Target, universal stress protein UspA2 from Methanobrevibacter: MYKKIILPTDGSEYSNREILRATKLLAEDGEVIILSVATELRKTAFQRSKDIDRANKESIQEAKEYVAAMKKGFDDSVNVRTKVVVGFPAEAINQVAEEEGADLIIIASSGKRGLHRFVIGSVAEKVLKDSEIDVLLVHD

Starting design, an 87-residue minibinder: MSEEEKIEVLLILLYLLQAINIAKGRKPGRKVILEFEFEGEPEPIKLEVNPKLEEIKKKVEELLEKGDYEGMREFIKELIEKSKEQQ

A model of the two together, with the target as the first chain:
Amino acid sequence: MYKKIILPTDGSEYSNREILRATKLLAEDGEVIILSVATELRKTAFQRSKDIDRANKESIQEAKEYVAAMKKGFDDSVNVRTKVVVGFPAEAINQVAEEEGADLIIIASSGKRGLHRFVIGSVAEKVLKDSEIDVLLVHD
Amino acid sequence: MSEEEKIEVLLILLYLLQAINIAKGRKPGRKVILEFEFEGEPEPIKLEVNPKLEEIKKKVEELLEKGDYEGMREFIKELIEKSKEQQ
Repeated sequence: MYKKIILPTDGSEYSNREILRATKLLAEDGEVIILSVATELRKTAFQRSKDIDRANKESIQEAKEYVAAMKKGFDDSVNVRTKVVVGFPAEAINQVAEEEGADLIIIASSGKRGLHRFVIGSVAEKVLKDSEIDVLLVHD
Repeated sequence: MSEEEKIEVLLILLYLLQAINIAKGRKPGRKVILEFEFEGEPEPIKLEVNPKLEEIKKKVEELLEKGDYEGMREFIKELIEKSKEQQ
């Protein structure tokens, strides 16, 4: 049983499985932190600043919607908090886990279906390499 | 075995091998837990991956080299049974 679980989400369809896993593994007085990482786009020589700023604002708004939607999937009795950060996904996930004193990260291996479901994606791989806490890889 | 079944056992072993290789760099006592579905098991299978799985790694590499799909299936079943016994 875990006292503090980091649950990253990118809005993919696997969120129900992660909700069930987090609920089952959570200690009675534990907390789930639903985390979405909004990636920051950088300008290229061929893109306008206003277009990049709008894309970044939309990315943050999407991340807020993802964590809010996932929170609604939890039973009201579960202690759930949401968090949105801007950054690179794997680095942000590990940094938040450290700052929050988490003891488990639940992450999807790839977020894909079919044959690709058995591929450990680059974000999951980097989280696994760099994390100093337990990691549960979830897929179908 | 059907071609679909051959592909599934192959990919499960490659998934396990990738996780074992990543786990070798982690501190002792820090778990990587793989969750997957296999052959109609009523619950998803959970396998703990730790740095001491060298014998499992060698067996997986051998099965992959030979293309022994029936052996891959049987080995996955053995791992599942051992995981359940440790619960």

The site centers on the target strand from Asp134 to Val138, which pairs with the binder's first strand. The binder's first helix lies against Leu115, Phe118 and Ile120, and the loop after it meets the stretch from Leu128 to Ile133. Arg17, Arg21 and all residues numbered above 100 belong to the target; the others named are the binder's.

All structures are predicted, and the binding verdicts are computed from their interfaces rather than measured. Each mutant is made from, and compared with, the best design so far, called the reference.

L11Y with E37F is far less likely to bind, by the model, than the starting design. Tyr11 meets Leu115 and Phe118 as leucine did, while Phe37 gains contact with Arg17 and a backbone hydrogen bond to His139. Glu35 shifts from Val138 to Leu136, but the contacts do not explain so large a drop.

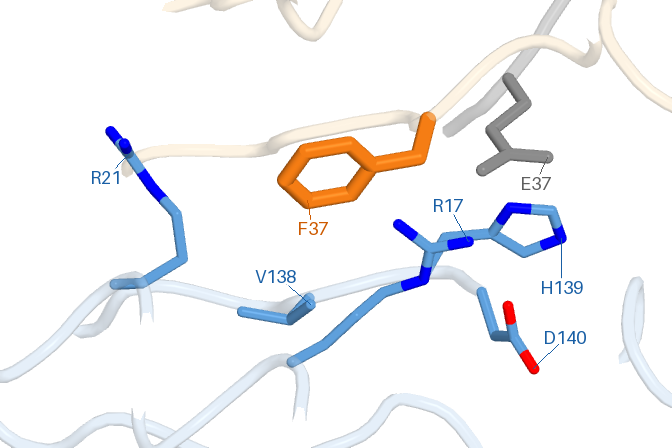
E37F near target Arg17, Arg21 and His139, with the old side chain gray, the new one orange and target residues blue. Dashes in these pictures mark polar contacts in a single prediction; some don't hold up in repeat predictions, and the text doesn't count them.

V32P with E35A also sharply lowers the predicted chance of binding. Pro32 only grazes Leu128, which valine rested against, and Ala35 loses the salt bridge to Arg21. Proline lacks a backbone NH and suits strands poorly, so either swap could be responsible.

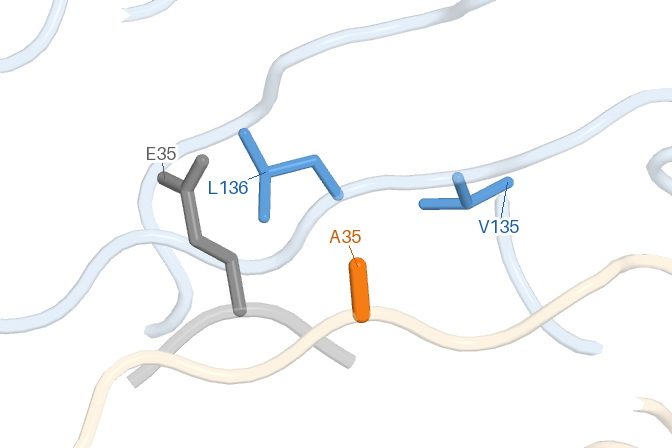
E35A beside target Val135 and Leu136, with the old binder laid onto the new pose.

The model rates I22L with F36L less likely to bind. Leu22 keeps isoleucine's contacts with Ile120, Glu125, Leu128 and Lys129, and Leu36 still meets His139. However, Gln18 loses its hydrogen bond to the Ile120 backbone, perhaps because the altered shapes shift the helix.

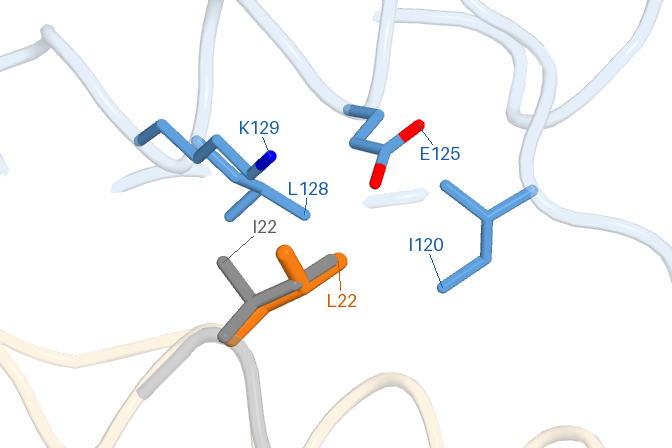
I22L among target Ile120, Glu125, Leu128 and Lys129.

Y15H with A19S makes binding much less likely in the model. His15 hydrogen-bonds to His139 and the Phe118 backbone but gives up tyrosine's contact with Ser109. Ser19, like alanine, hardly reaches Ile120. The largely nonpolar patch may prefer a bigger, more hydrophobic ring to extra polar groups.

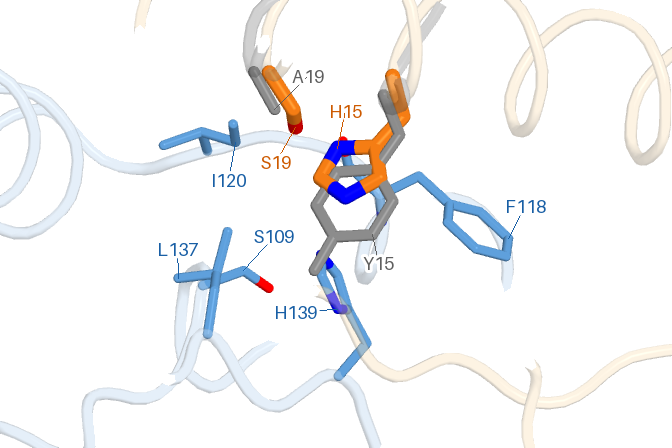
Y15H and A19S near target Ser109, Phe118, Ile120 and His139.

With R26K and E37R, predicted binding becomes less likely. Arg26 hydrogen-bonds to the backbones of Leu128, Ser131 and Ile133, whereas lysine's single amino group misses Ile133. Arg37 only brushes His139 and Asp140, and may bring unwelcome positive charge toward Arg17 and Arg21.

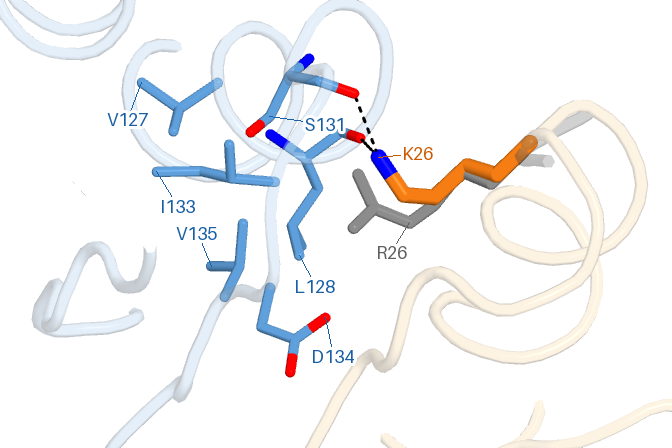
R26K beside target Leu128, Ser131 and Ile133.

Y15F with F36L is less likely to bind, according to the model. Phe15 retains all of tyrosine's partners, while Leu36 moves from His139 to Leu137 and Glu35 loses its hold on Val138 and His139. F36L has now appeared in two poorer mutants, which casts suspicion on it.

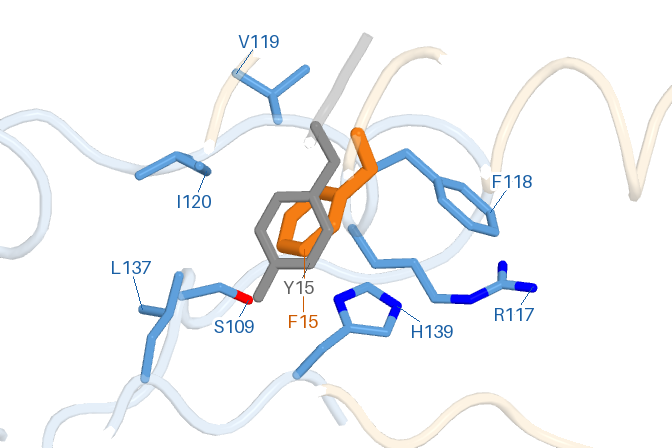
Y15F among target Ser109, Phe118, Ile120 and His139.

For L11E with F36I, the computed likelihood of binding again falls. Glu11 keeps Phe118 but loses Leu115, and puts a charge beside nonpolar side chains. Ile36 loses the ring's contact with His139, consistent with a preference for phenylalanine here.

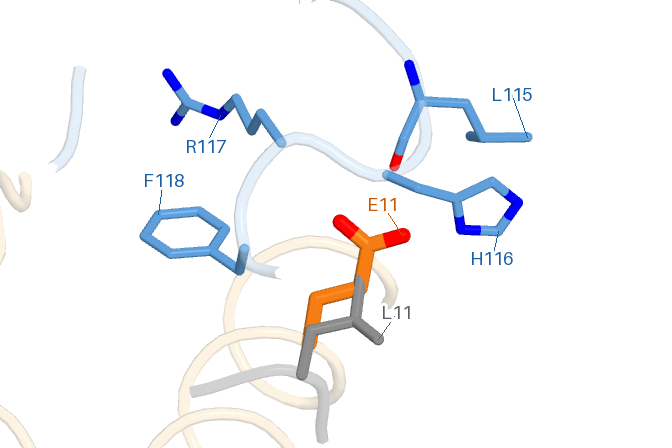
L11E near target Leu115 and Phe118.

Q18F with E35I leaves the binder less likely to bind in the prediction. Phe18 lies against Ile120 but cannot make glutamine's side-chain hydrogen bond to its backbone. Ile35 trades the Arg21 salt bridge for contact with Leu136. Glu37 takes over the pairing with Arg21, apparently without making up the loss.

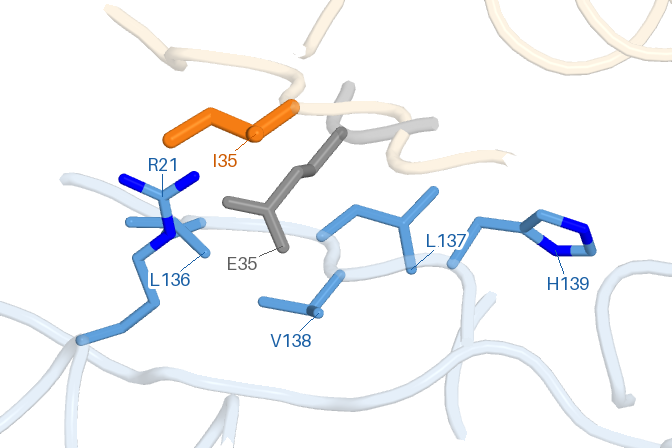
E35I near target Arg21, Leu136 and Leu137.

The mutant carrying K27Y and R30A is far less likely to bind, by the model. Tyr27 touches Glu132 without lysine's salt bridge, and Ala30 keeps Ile133 but loses arginine's hydrogen bond to the Glu132 backbone. Removing both polar links to Glu132 at once may be the cost.

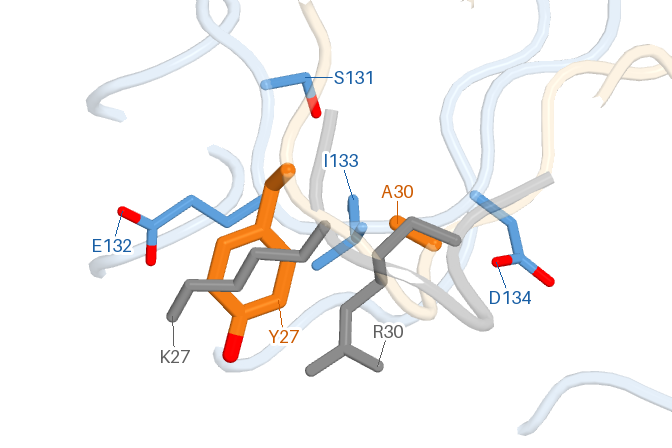
R30A and K27Y beside target Glu132 and Ile133.

R26I with E35D leaves the predicted chance of binding essentially unchanged, so the starting design remains the reference. Ile26 gives up arginine's backbone hydrogen bonds and leans on Lys129. Asp35 keeps the Arg21 salt bridge and adds one to Arg17. A gain may offset a loss, or both swaps may be harmless.

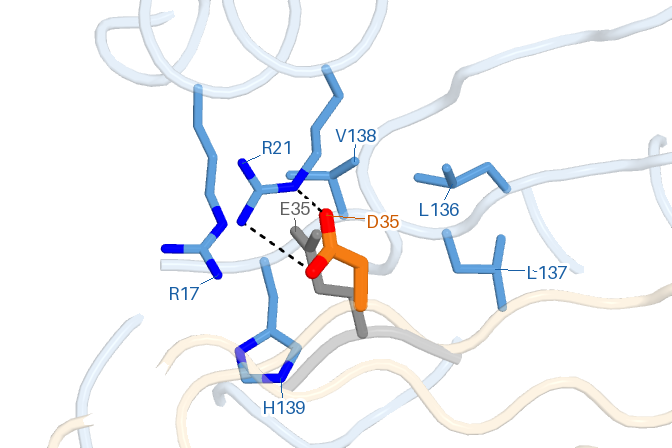
E35D near target Arg17, Arg21, Leu136 and Val138.

L11G with P44L is more likely to bind, by the model, and becomes the reference. Gly11 loses Leu115 and scarcely meets Phe118. In the second strand, Leu44 grazes Leu136 where proline grazed Arg21. Glu35 now pairs backbone to backbone with His139 but leaves Val138. These contacts do not readily explain the gain, though replacing a proline may help the strand form.

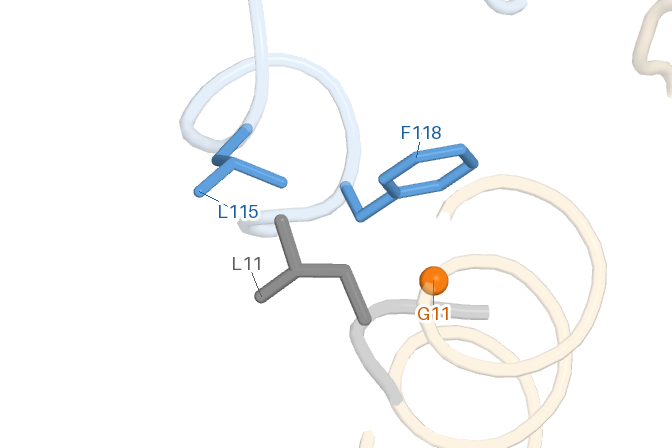
L11G near target Leu115 and Phe118.

Against this new reference, R30Y with E35L is predicted to be far less likely to bind. Tyr30 leaves Glu132 and Ile133 for Leu128. Leu35 preserves the strand pairing and touches Arg21, Leu136 and Val138, but cannot form the salt bridge. Nonpolar contact seems a poor substitute for charge here, although Tyr30 may share the blame.

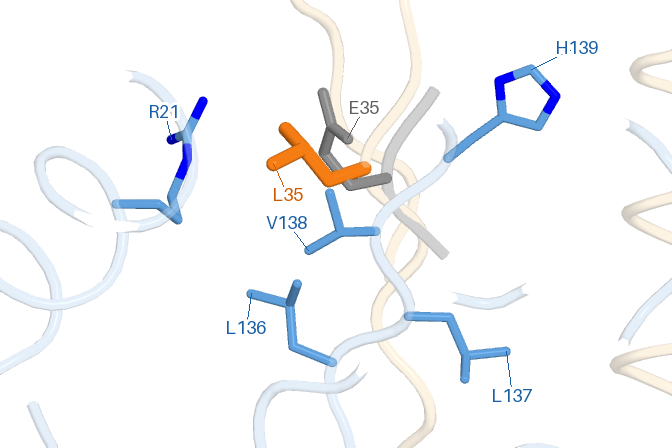
E35L among target Arg21, Leu136 and Val138.

R26S with K27P is about as likely to bind as the reference, by the model. Ser26 loses arginine's backbone hydrogen bonds, and Pro27 touches Glu132 without a salt bridge. Arg30 switches its hydrogen bond from Glu132 to the Leu128 backbone, possibly standing in for Arg26.

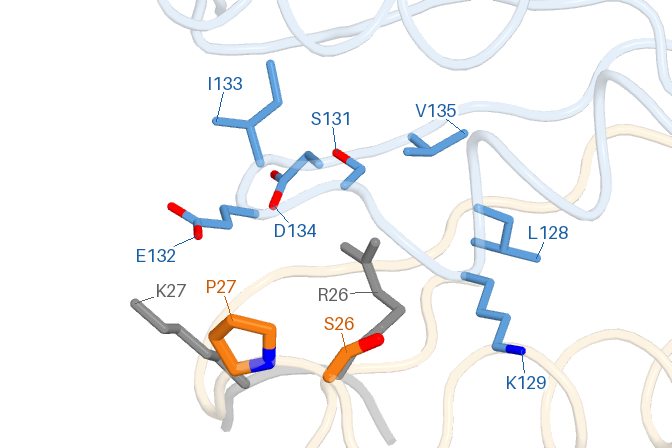
R26S and K27P near target Leu128, Lys129 and Glu132.

The model sees no real change from G11L with Y15F. Leu11 regains Leu115 and Phe118, and Phe15 meets Ser109, Phe118 and Ile120 as tyrosine does. Unless the effects cancel, neither the leucine nor the hydroxyl matters much, which hints that P44L supplied the earlier gain.

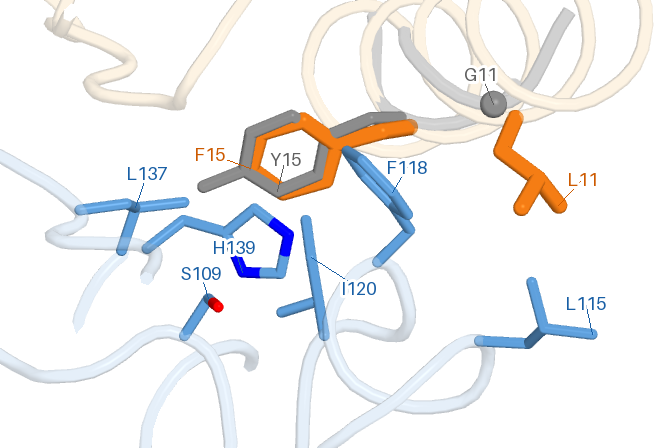
Y15F and G11L near target Ser109, Leu115, Phe118 and Ile120.

R26F with E35Y reduces the modelled likelihood of binding. Phe26 rests against Leu128 and Lys129, while Arg30 takes over hydrogen bonds to the Leu128 and Ser131 backbones. Tyr35 touches Arg21 and Val138 without a salt bridge. Since losing Arg26 was tolerated before, the missing acid is the likelier cause.

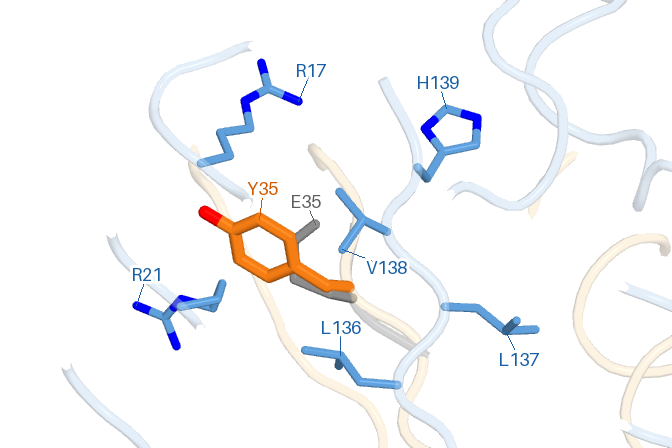
E35Y beside target Arg21, Val138 and His139.

R30A with P42E is more likely to bind, by the model, and is carried forward as the reference. Ala30 lets go of Glu132 but keeps Ile133. Glu42 forms a salt bridge with Arg17, where proline only brushed Arg21, and Lys31 gains one with Asp134. The new charge pairs plausibly drive the gain. Unlike the earlier R30A mutant, this one keeps Lys27 paired with Glu132.

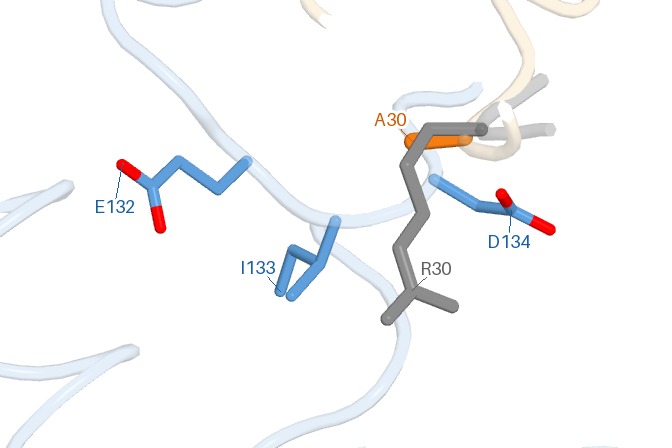
R30A beside target Glu132, Ile133 and Asp134.

E55K with K66A makes no appreciable difference to the predicted chance of binding. Both positions lie in the second helix, and neither has steady contact with the target before or after the swaps.

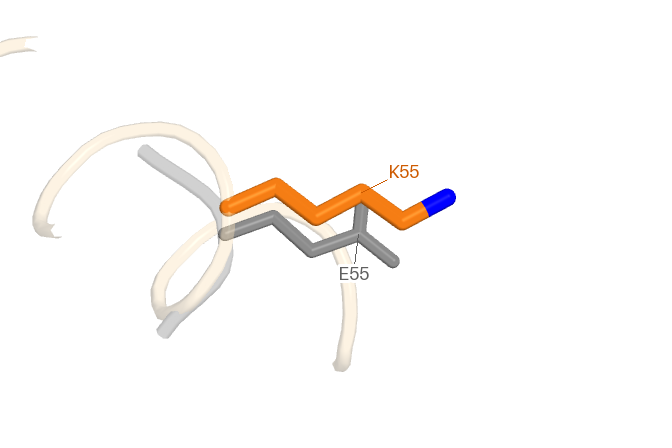
E55K, with no target residue close enough to be drawn.

With I7M and Y15F, the computed likelihood of binding holds level. Met7 loses isoleucine's faint contact with Leu115, while Phe15 keeps tyrosine's partners and adds Leu137. The hydroxyl again appears dispensable.

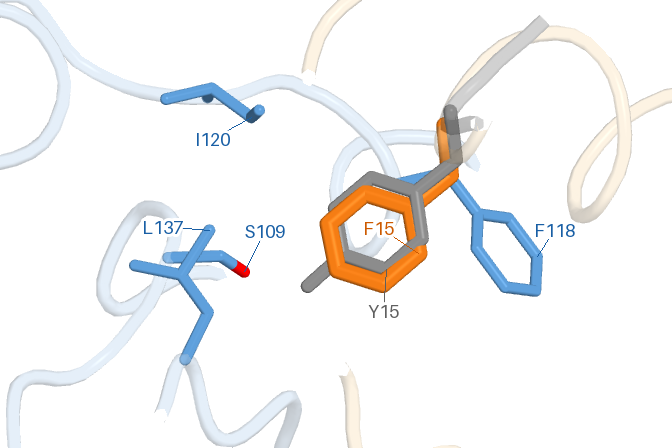
Y15F among target Ser109, Phe118, Ile120 and Leu137.

R26I with V32L is far less likely to bind, by the model. Ile26 replaces arginine's hydrogen bonds with nonpolar contact to Leu128, and Leu32 reaches Leu137 as well as Leu128. The Lys31 salt bridge to Asp134 and the Gln18 hydrogen bond to Phe118 disappear. R26I was tolerated earlier, so the larger Leu32 may disturb the fit, or Arg26 may matter more once Arg30 is gone.

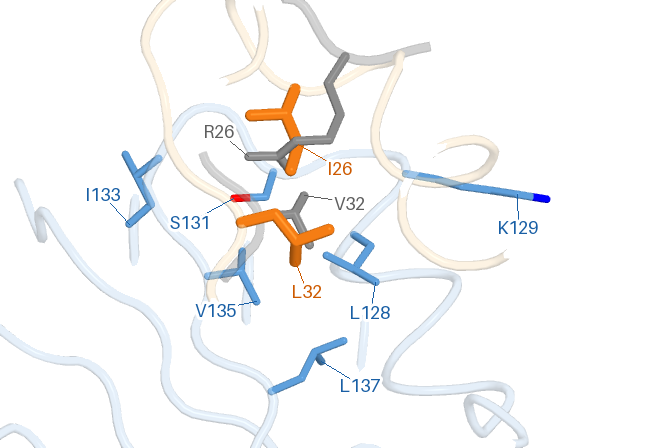
R26I and V32L near target Leu128, Ile133 and Leu137.

The best design overall carries L11G, R30A, P42E and P44L. Its interface is confidently predicted, and by the model it is far more likely to bind than the starting design.

Final sequence: MSEEEKIEVLGILLYLLQAINIAKGRKPGAKVILEFEFEGEEELIKLEVNPKLEEIKKKVEELLEKGDYEGMREFIKELIEKSKEQQ

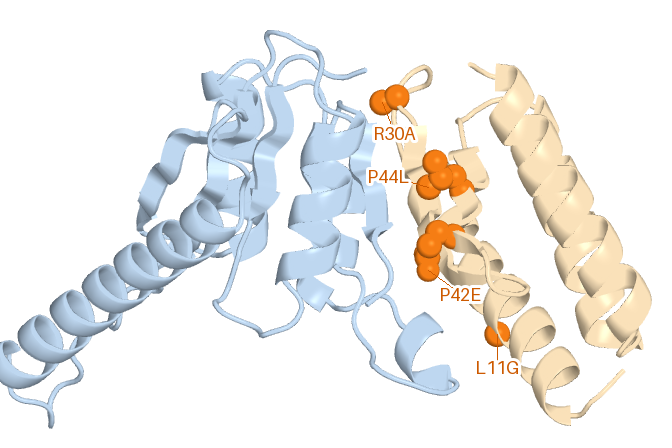
The final complex, with the target pale blue, the binder pale orange and side chains that differ from the start as orange spheres.

Because every mutant combines two swaps, preferences at single positions are inferences. The predictions favor a binder strand, from Lys31 to Glu35, paired with the target's Asp134 to Leu137 and lined by the nonpolar Val32, Ile33 and Leu34. They favor acids facing Arg17 and Arg21: glutamate or aspartate at 35, and glutamate at 42. Along the helix, Ile12, tyrosine or phenylalanine at 15, and Ile22 cover the surface around Phe118, Ile120 and Leu128, with Gln18 bonding to the target backbone. Lys27 and Lys31 complement Glu132 and Asp134, and Arg26 is best kept when position 30 is alanine. Positions 7, 55 and 66 appear tolerant, and 11 accepts glycine or leucine.

The predictions argue against an uncharged residue at 35, histidine at 15, and replacing Val32, Phe36 or, more tentatively, Glu37. They also disfavor removing the positive charges at 27 and 30 together, and both improvements coincide with taking a proline out of the second strand.